Side-chain swaps in an antibody Fv modelled against a Sphingomonas PqqD family protein

A tyrosine stands out from the β-strands that form this site on a PqqD family protein from an unclassified Sphingomonas, with aliphatic residues beside it and acidic ones around the edges. All structures and outcomes described here are model predictions, and none comes from experiment.

Target (possibly one domain of the protein): MDIAPDAIIVRTSEALATEVDGEVVLIRIEDGVYFGLDQIGTEIWRRLAAPKQVSVLFEELREHFEGDSGRIEQETLAFLAELAENRLVLPA

Starting Fv: VH: EVQLVESGGGLVQPGGSLRLSCAASGFTSRLPVIHWVRQAPGKGLEWVAYIFSPLDFTDYADSVKGRFTISADTSKNTAYLQMNSLRAEDTAVYYCARLDPSLRHHDFDERFYWGQGTLVTVSS VL: DIQMTQSPSSLSASVGDRVTITCRASQDIYNRLAWYQQKPGKAPKLLIYSASSLQSGVPSRFSGSGSGTDFTLTISSLQPEDFATYYCQQSYQLRWTFGQGTKVEIK

A model of the two together, with the target as the first chain:
Amino acid sequence: MDIAPDAIIVRTSEALATEVDGEVVLIRIEDGVYFGLDQIGTEIWRRLAAPKQVSVLFEELREHFEGDSGRIEQETLAFLAELAENRLVLPA
Amino acid sequence: EVQLVESGGGLVQPGGSLRLSCAASGFTSRLPVIHWVRQAPGKGLEWVAYIFSPLDFTDYADSVKGRFTISADTSKNTAYLQMNSLRAEDTAVYYCARLDPSLRHHDFDERFYWGQGTLVTVSS
Amino acid sequence: DIQMTQSPSSLSASVGDRVTITCRASQDIYNRLAWYQQKPGKAPKLLIYSASSLQSGVPSRFSGSGSGTDFTLTISSLQPEDFATYYCQQSYQLRWTFGQGTKVEIK
């Protein structure tokens, strides 16, 4: 999955999500596939509560996490690609 | 120490009802997904139902749909299986089980927990 | 529902033998496959999760491999305590399904 920095990403309406002990858990409704997100994935998911441009997401995560900004962007893109592959996020 | 303990099994006549309980202890987190799985004497494992307790979302095997109801009391860390209109083919050891999911950087120690099982016998 | 076809249904082996059990899923389940050992009168015991990850406390003679639809459990050198029934299980969907089981017996 190739996700451009100017792309706008939204959560699917076809998943149930909640937080358990500070981490997001999800069920994809159509087939009952269950997902758990780690701490970083949870933070990304929280910031997708409304449609979000990928470049804006990078900025927010850079302000939230300490670390190399290039690595943060790379890990975020990999995670967004994984979510898109699993039909948990969509282009707006 | 992490434990799941089933109770409520016993002997019941066809058409009768039983309520099974699955009490969890020693977990540091809530049990977001709880399953019931059964095993008839000399047979393999058959999934029965799950509940995603935070949102009260449930699903059932076709063999029990309409007769069994899974529920959870999160304040007691306990799940239940209400079994109505019992049939001879429902005779089995009933286990509760917990699954923790895995997506990206997710690897939990002890991802599948099982109880010891409780025997349900449906017989005239 | 995802069907899990396990083979063989039984096998006889001697202590020290290498044992291989296979499991096939009716659709792609990625690596969401677990292997269990069960002895009479006991609950299933998890051996392998995520297709190839060894559960804590399980001896290293047990290994799992495969992804997608075809999976294998291997016992590299069978021990007396390994005579049991083995099940595969998909956990990709919460509607869990299990293989029929493989009984491993003393030859």

Numbering runs sequentially along each chain and follows no antibody scheme. Binder residues are marked VH or VL. Each variant is built on and compared with the template, the best design so far.

(1) VH Y50→R + VH L99→E + VH R104→Q + VL Y92→F. This variant is far less likely to bind, by the model, which cannot place it reliably. In the template, VH Y50 and VH L99 graze target G32 and Y34, VH R104 rests against target F79, and VL Y92 covers target V33 and hydrogen-bonds to target R28. The swaps put charges beside uncharged residues and remove a hydrogen-bonding hydroxyl, but their effects cannot be separated.

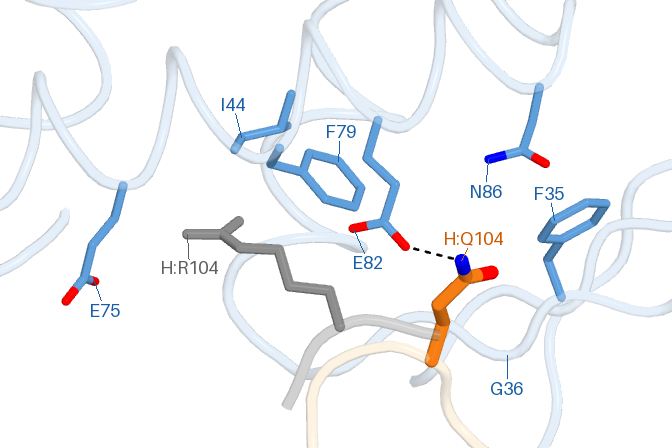
VH R104→Q near target F79 and E82, with the old side chain gray, the new one orange and target residues blue. Each close-up shows one of several predicted models, with close polar atoms joined by dashes; the text counts only contacts that most of the models share.

(2) VH L99→Y + VH L103→M + VH R104→L + VL Y92→D. Predicted affinity is much lower, and no dependable complex emerges. VH L103 in the template lies against target F35, L37 and E82, so the swaps disturb the tip of CDR-H3 as well as the CDR-L3 contact with target V33. Any of them could contribute.

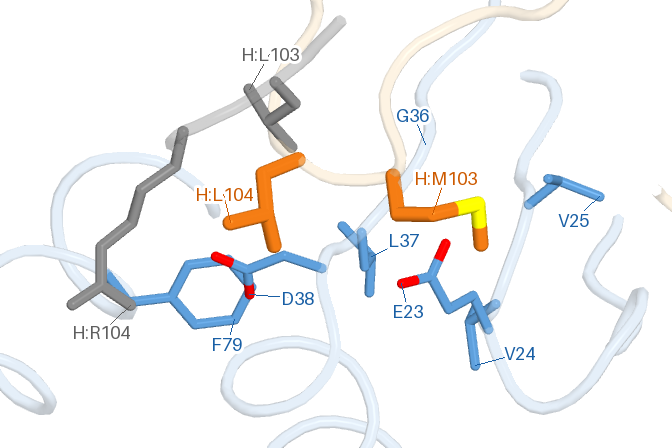
VH L103→M + VH R104→L, laid onto the template's pose, near target G36, L37 and F79.

(3) VL Y92→D. Alone, this swap is expected to hurt severely, leaving the binding geometry uncertain. Aspartate might in principle pair with target R28, but it is short and cannot cover target V33 as the ring does. Losing that nonpolar cover is a plausible cause, and the swap may be enough to account for variant 2.

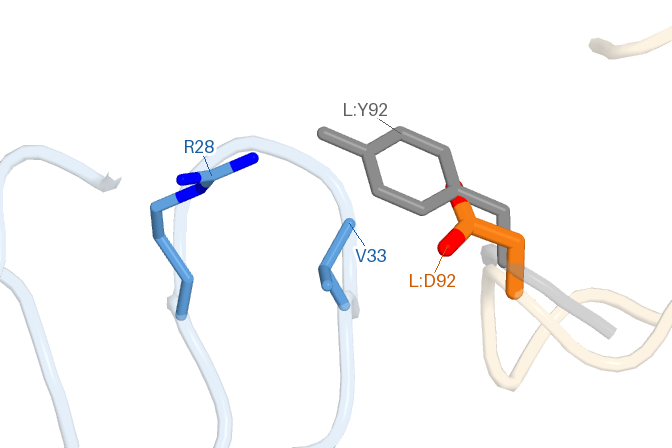
VL Y92→D beside target R28 and V33.

(4) VH L99→I. Predicted affinity is essentially unchanged, and the template stays. Leucine only brushes target Y34, and its β-branched isomer keeps no consistent contact with the target. There is apparently little to lose in this exchange.

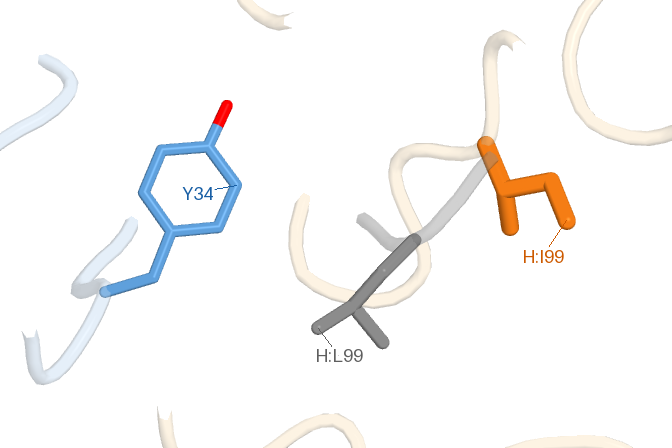
VH L99→I near target Y34.

(5) VH H106→N. The model finds this variant about as likely to bind as the template, which is retained. Histidine skims target D38, whereas asparagine settles against target E82 in a shifted pose. VH P32 gains contact with target V20 and VH H105 with target F79, while VH L55 leaves target L16. These gains and losses may cancel.

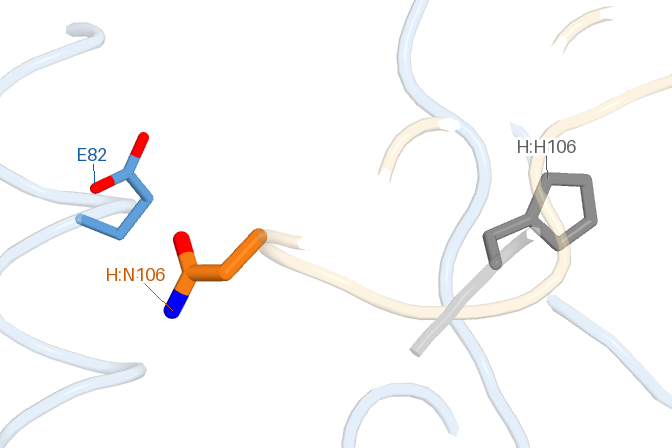
VH H106→N near target E82, with the old binder laid onto the new pose.

(6) VH V33→L + VH Y50→R + VH L99→T + VH P101→H. Binding becomes far less likely, by the model, and no trustworthy pose is found. VH V33, L99 and P101 all border target Y34 in the template. Larger or more polar side chains may spoil the fit around that ring. VH Y50→R also appears in variant 1, but is never examined alone.

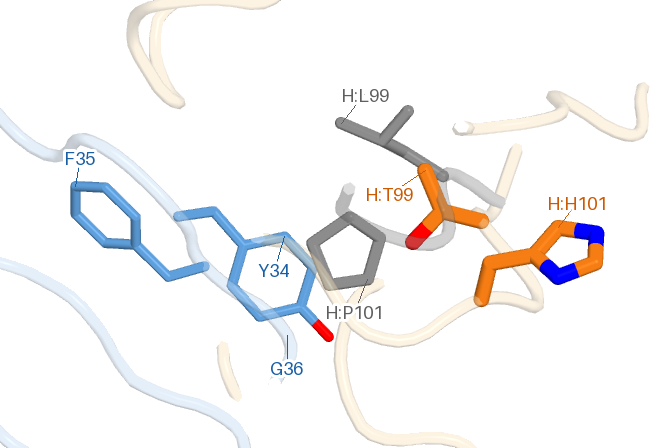
VH P101→H + VH L99→T, laid onto the template's pose, near target Y34, F35 and G36.

(7) VH F52→L + VH P101→L + VH H105→G + VL Q93→R. Predicted affinity is lower. VL R93 forms a salt bridge with target D31, and the shifted pose adds another between VH R30 and target D21. However, VH L52 reaches only target I27, where phenylalanine also spans T18 and V25. VH L101 stays against target Y34, but VH V33 loses it, and VH G105 merely grazes target G36. The new ion pairs seem not to repay the lost packing.

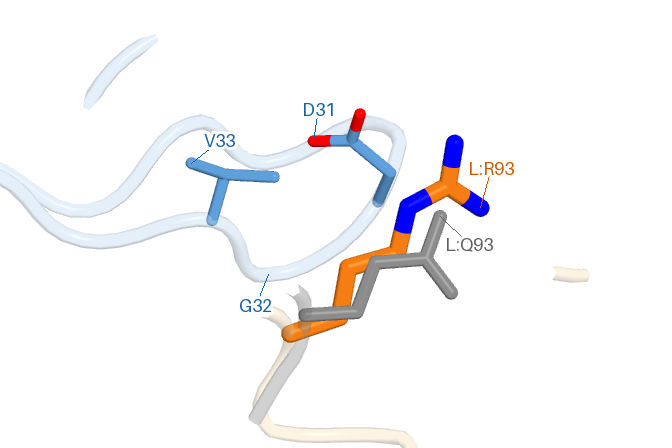
VL Q93→R beside target D31, G32 and V33.

(8) VH H105→G. By itself the swap is expected to help, and this variant becomes the template. Histidine only skims target D38, and glycine has no persistent contact. Elsewhere, VH S29 gains a hydrogen bond to target D21 and VH P32 meets target V20, while VL Y92 gives up its bond to target R28. The benefit appears indirect, perhaps because a smaller, more flexible residue lets the loops seat better.

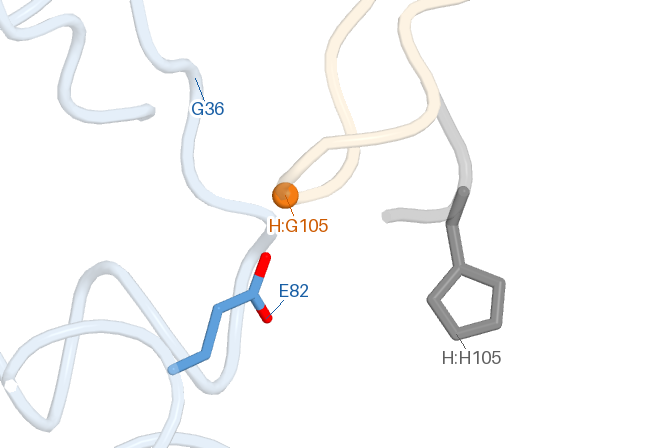
VH H105→G near target G36 and E82, with the old binder laid onto the new pose.

(9) VH S29→Y + VH P32→E + VH F108→Y + VL Y92→K. These swaps are expected to hurt greatly, and the model settles on no convincing complex. In the template, VH S29 bonds to target D21, VH P32 lies on target V20 and V25, VH F108 on target F35 and G36, and VL Y92 on target V33. Charges at two nonpolar contacts are a plausible liability, though no swap is isolated.

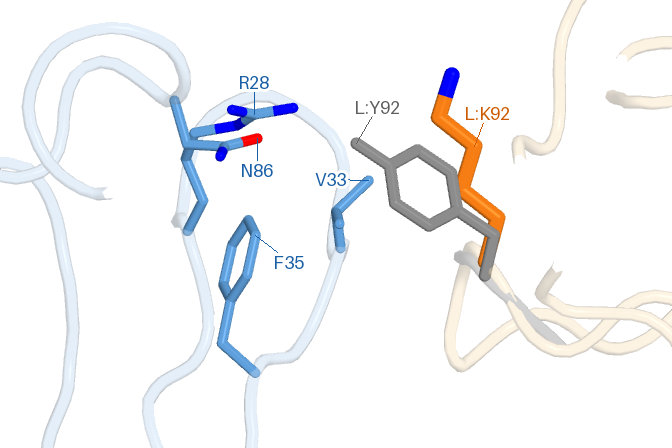
VL Y92→K near target R28, V33 and F35.

(10) VL Q93→S. The variant is less likely to bind, by the model. Glutamine lightly touches target D31, G32 and V33, while serine hydrogen-bonds to the backbone of target D31. VH L55 and F57 gain packing, but VH S29 and R30 lose their bonds to target D21 and the target E19 backbone. In this setting, the distant losses may outweigh the local gain.

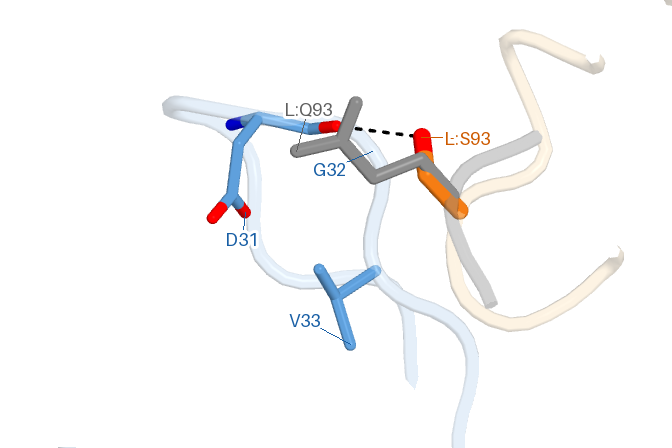
VL Q93→S beside target D31, G32 and V33.

(11) VH P32→Y + VH L99→F + VH H106→G + VL Q93→S. Predicted affinity is higher, and all four swaps pass into a new template. The pose shifts, and VH G106 makes a backbone hydrogen bond to target E23, replacing histidine's slight contact with target E82. VH F99 keeps the contact with target Y34, and VL S93 again bonds to the target D31 backbone. VH Y32 has no lasting contact, but VH L31 takes over target V20. The CDR-H1 bonds lost in variant 10 are lost here too. Since the serine swap is unfavorable alone, the gain presumably comes from the VH swaps or the combination.

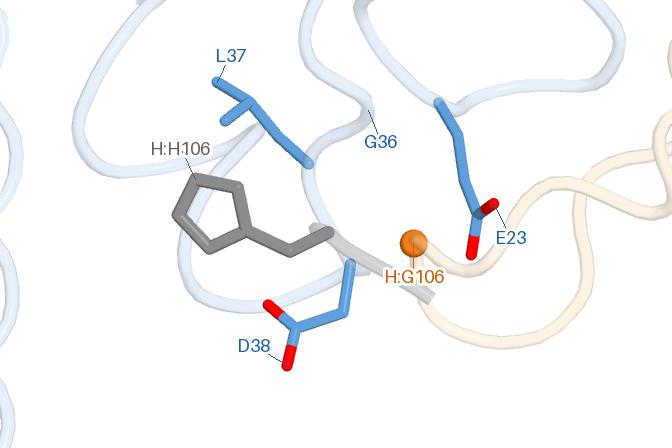
VH H106→G near target E23 and D38, with the old binder laid onto the new pose.

(12) VH L31→I + VH L103→D + VH G105→S + VL R95→K. The result is a much lower predicted affinity. VH I31 keeps target T18 and V20 and adds V25, and VL K95 stays marginal to target D31. VH D103, however, loses leucine's packing against target E23, V25 and G36, and the backbone bonds from VH 105 and 106 to target E23 disappear. A carboxylate near that glutamate, the loss of glycine, or both may unseat CDR-H3.

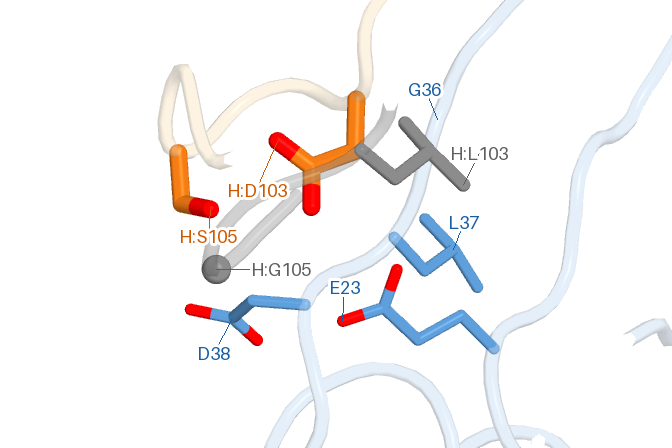
VH L103→D + VH G105→S near target E23 and G36, with the old binder laid onto the new pose.

(13) VH R111→K. The swap is expected to make no real difference and is not carried forward. Neither side chain keeps contact with the target, and the positive charge is conserved.

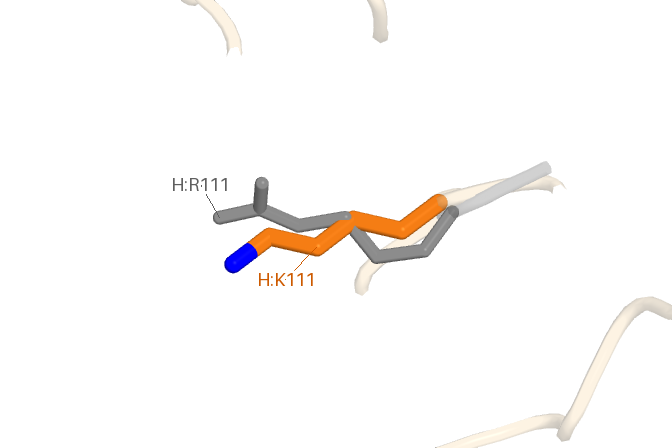
VH R111→K, with no target residue close enough to be drawn.

(14) VH F57→Y + VH G105→E + VL S91→A + VL L94→M. By the model, this variant is much less likely to bind. VH E105 brings its charge close to target E82, while the backbone bonds to target E23 and the VH L103 contact with target V25 vanish. VH Y57 no longer reaches target I29, and VL A91 lacks the bond to target Y34. VL M94 keeps its backbone pairing with target G32 but trades target Y34 for I27. Charge repulsion is a likely contributor among several.

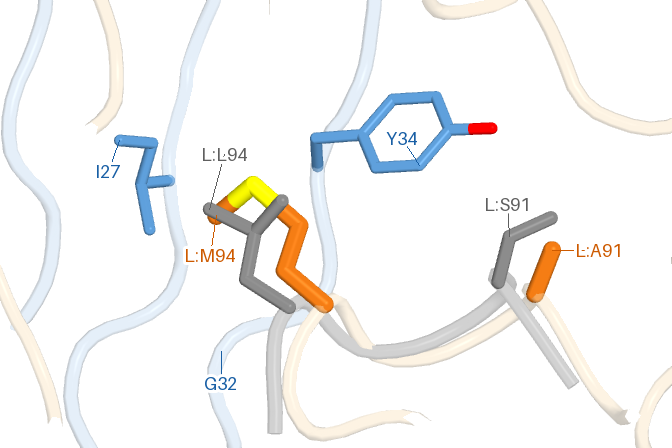
VL L94→M + VL S91→A near target I27, G32 and Y34.

(15) VH P54→A. Predicted affinity holds about level, so the template is kept. Proline has no steady partner in this pose, alanine just reaches target T18, and VL S93 picks up target V33. The position appears peripheral.

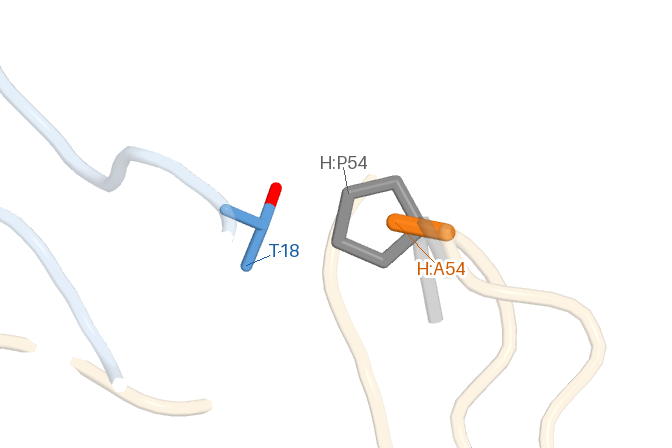
VH P54→A near target T18.

The best design overall is variant 11, which carries VH P32→Y + VH L99→F + VH H105→G + VH H106→G + VL Q93→S. Its predicted affinity is far higher than that of the starting Fv, and its interface is modelled with confidence.

Final Fv: VH: EVQLVESGGGLVQPGGSLRLSCAASGFTSRLYVIHWVRQAPGKGLEWVAYIFSPLDFTDYADSVKGRFTISADTSKNTAYLQMNSLRAEDTAVYYCARFDPSLRGGDFDERFYWGQGTLVTVSS VL: DIQMTQSPSSLSASVGDRVTITCRASQDIYNRLAWYQQKPGKAPKLLIYSASSLQSGVPSRFSGSGSGTDFTLTISSLQPEDFATYYCQQSYSLRWTFGQGTKVEIK

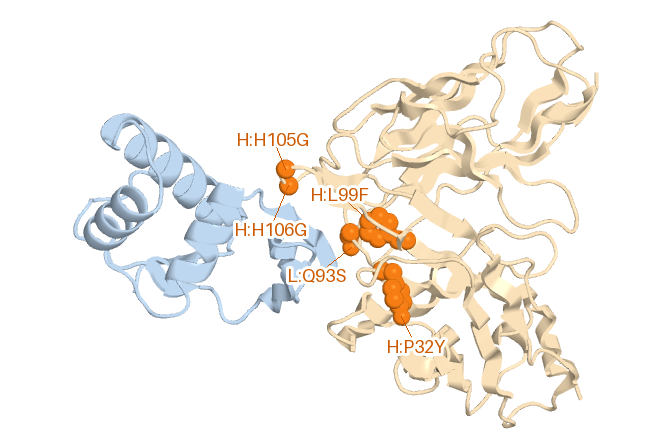
The final complex, with the target pale blue, the binder pale orange and the side chains that differ from the start as orange spheres.

The predictions favor a binder that surrounds target Y34 and covers the neighboring strands with nonpolar side chains. VH F99, VH F108, VL R32 and VL L94 enclose the tyrosine, while VH E110 and the VL S91 backbone hydrogen-bond to it. Aromatic VH F52 and F57 cover target I27 and its neighbors, leucines at VH 31, 55 and 103 meet target T18, V20 and V25, and the VL Y92 ring lies over target V33. At the margins, the model favors glycines at VH 105 and 106, whose backbones bond to target E23, and CDR-L3 bonds to the backbone of target D31 and G32.

The clearest swap to avoid is aspartate at VL 92. Evidence from combined swaps also argues against acidic residues at VH 103 or 105, a smaller side chain at VH 52, and added salt bridges that come at the expense of packing.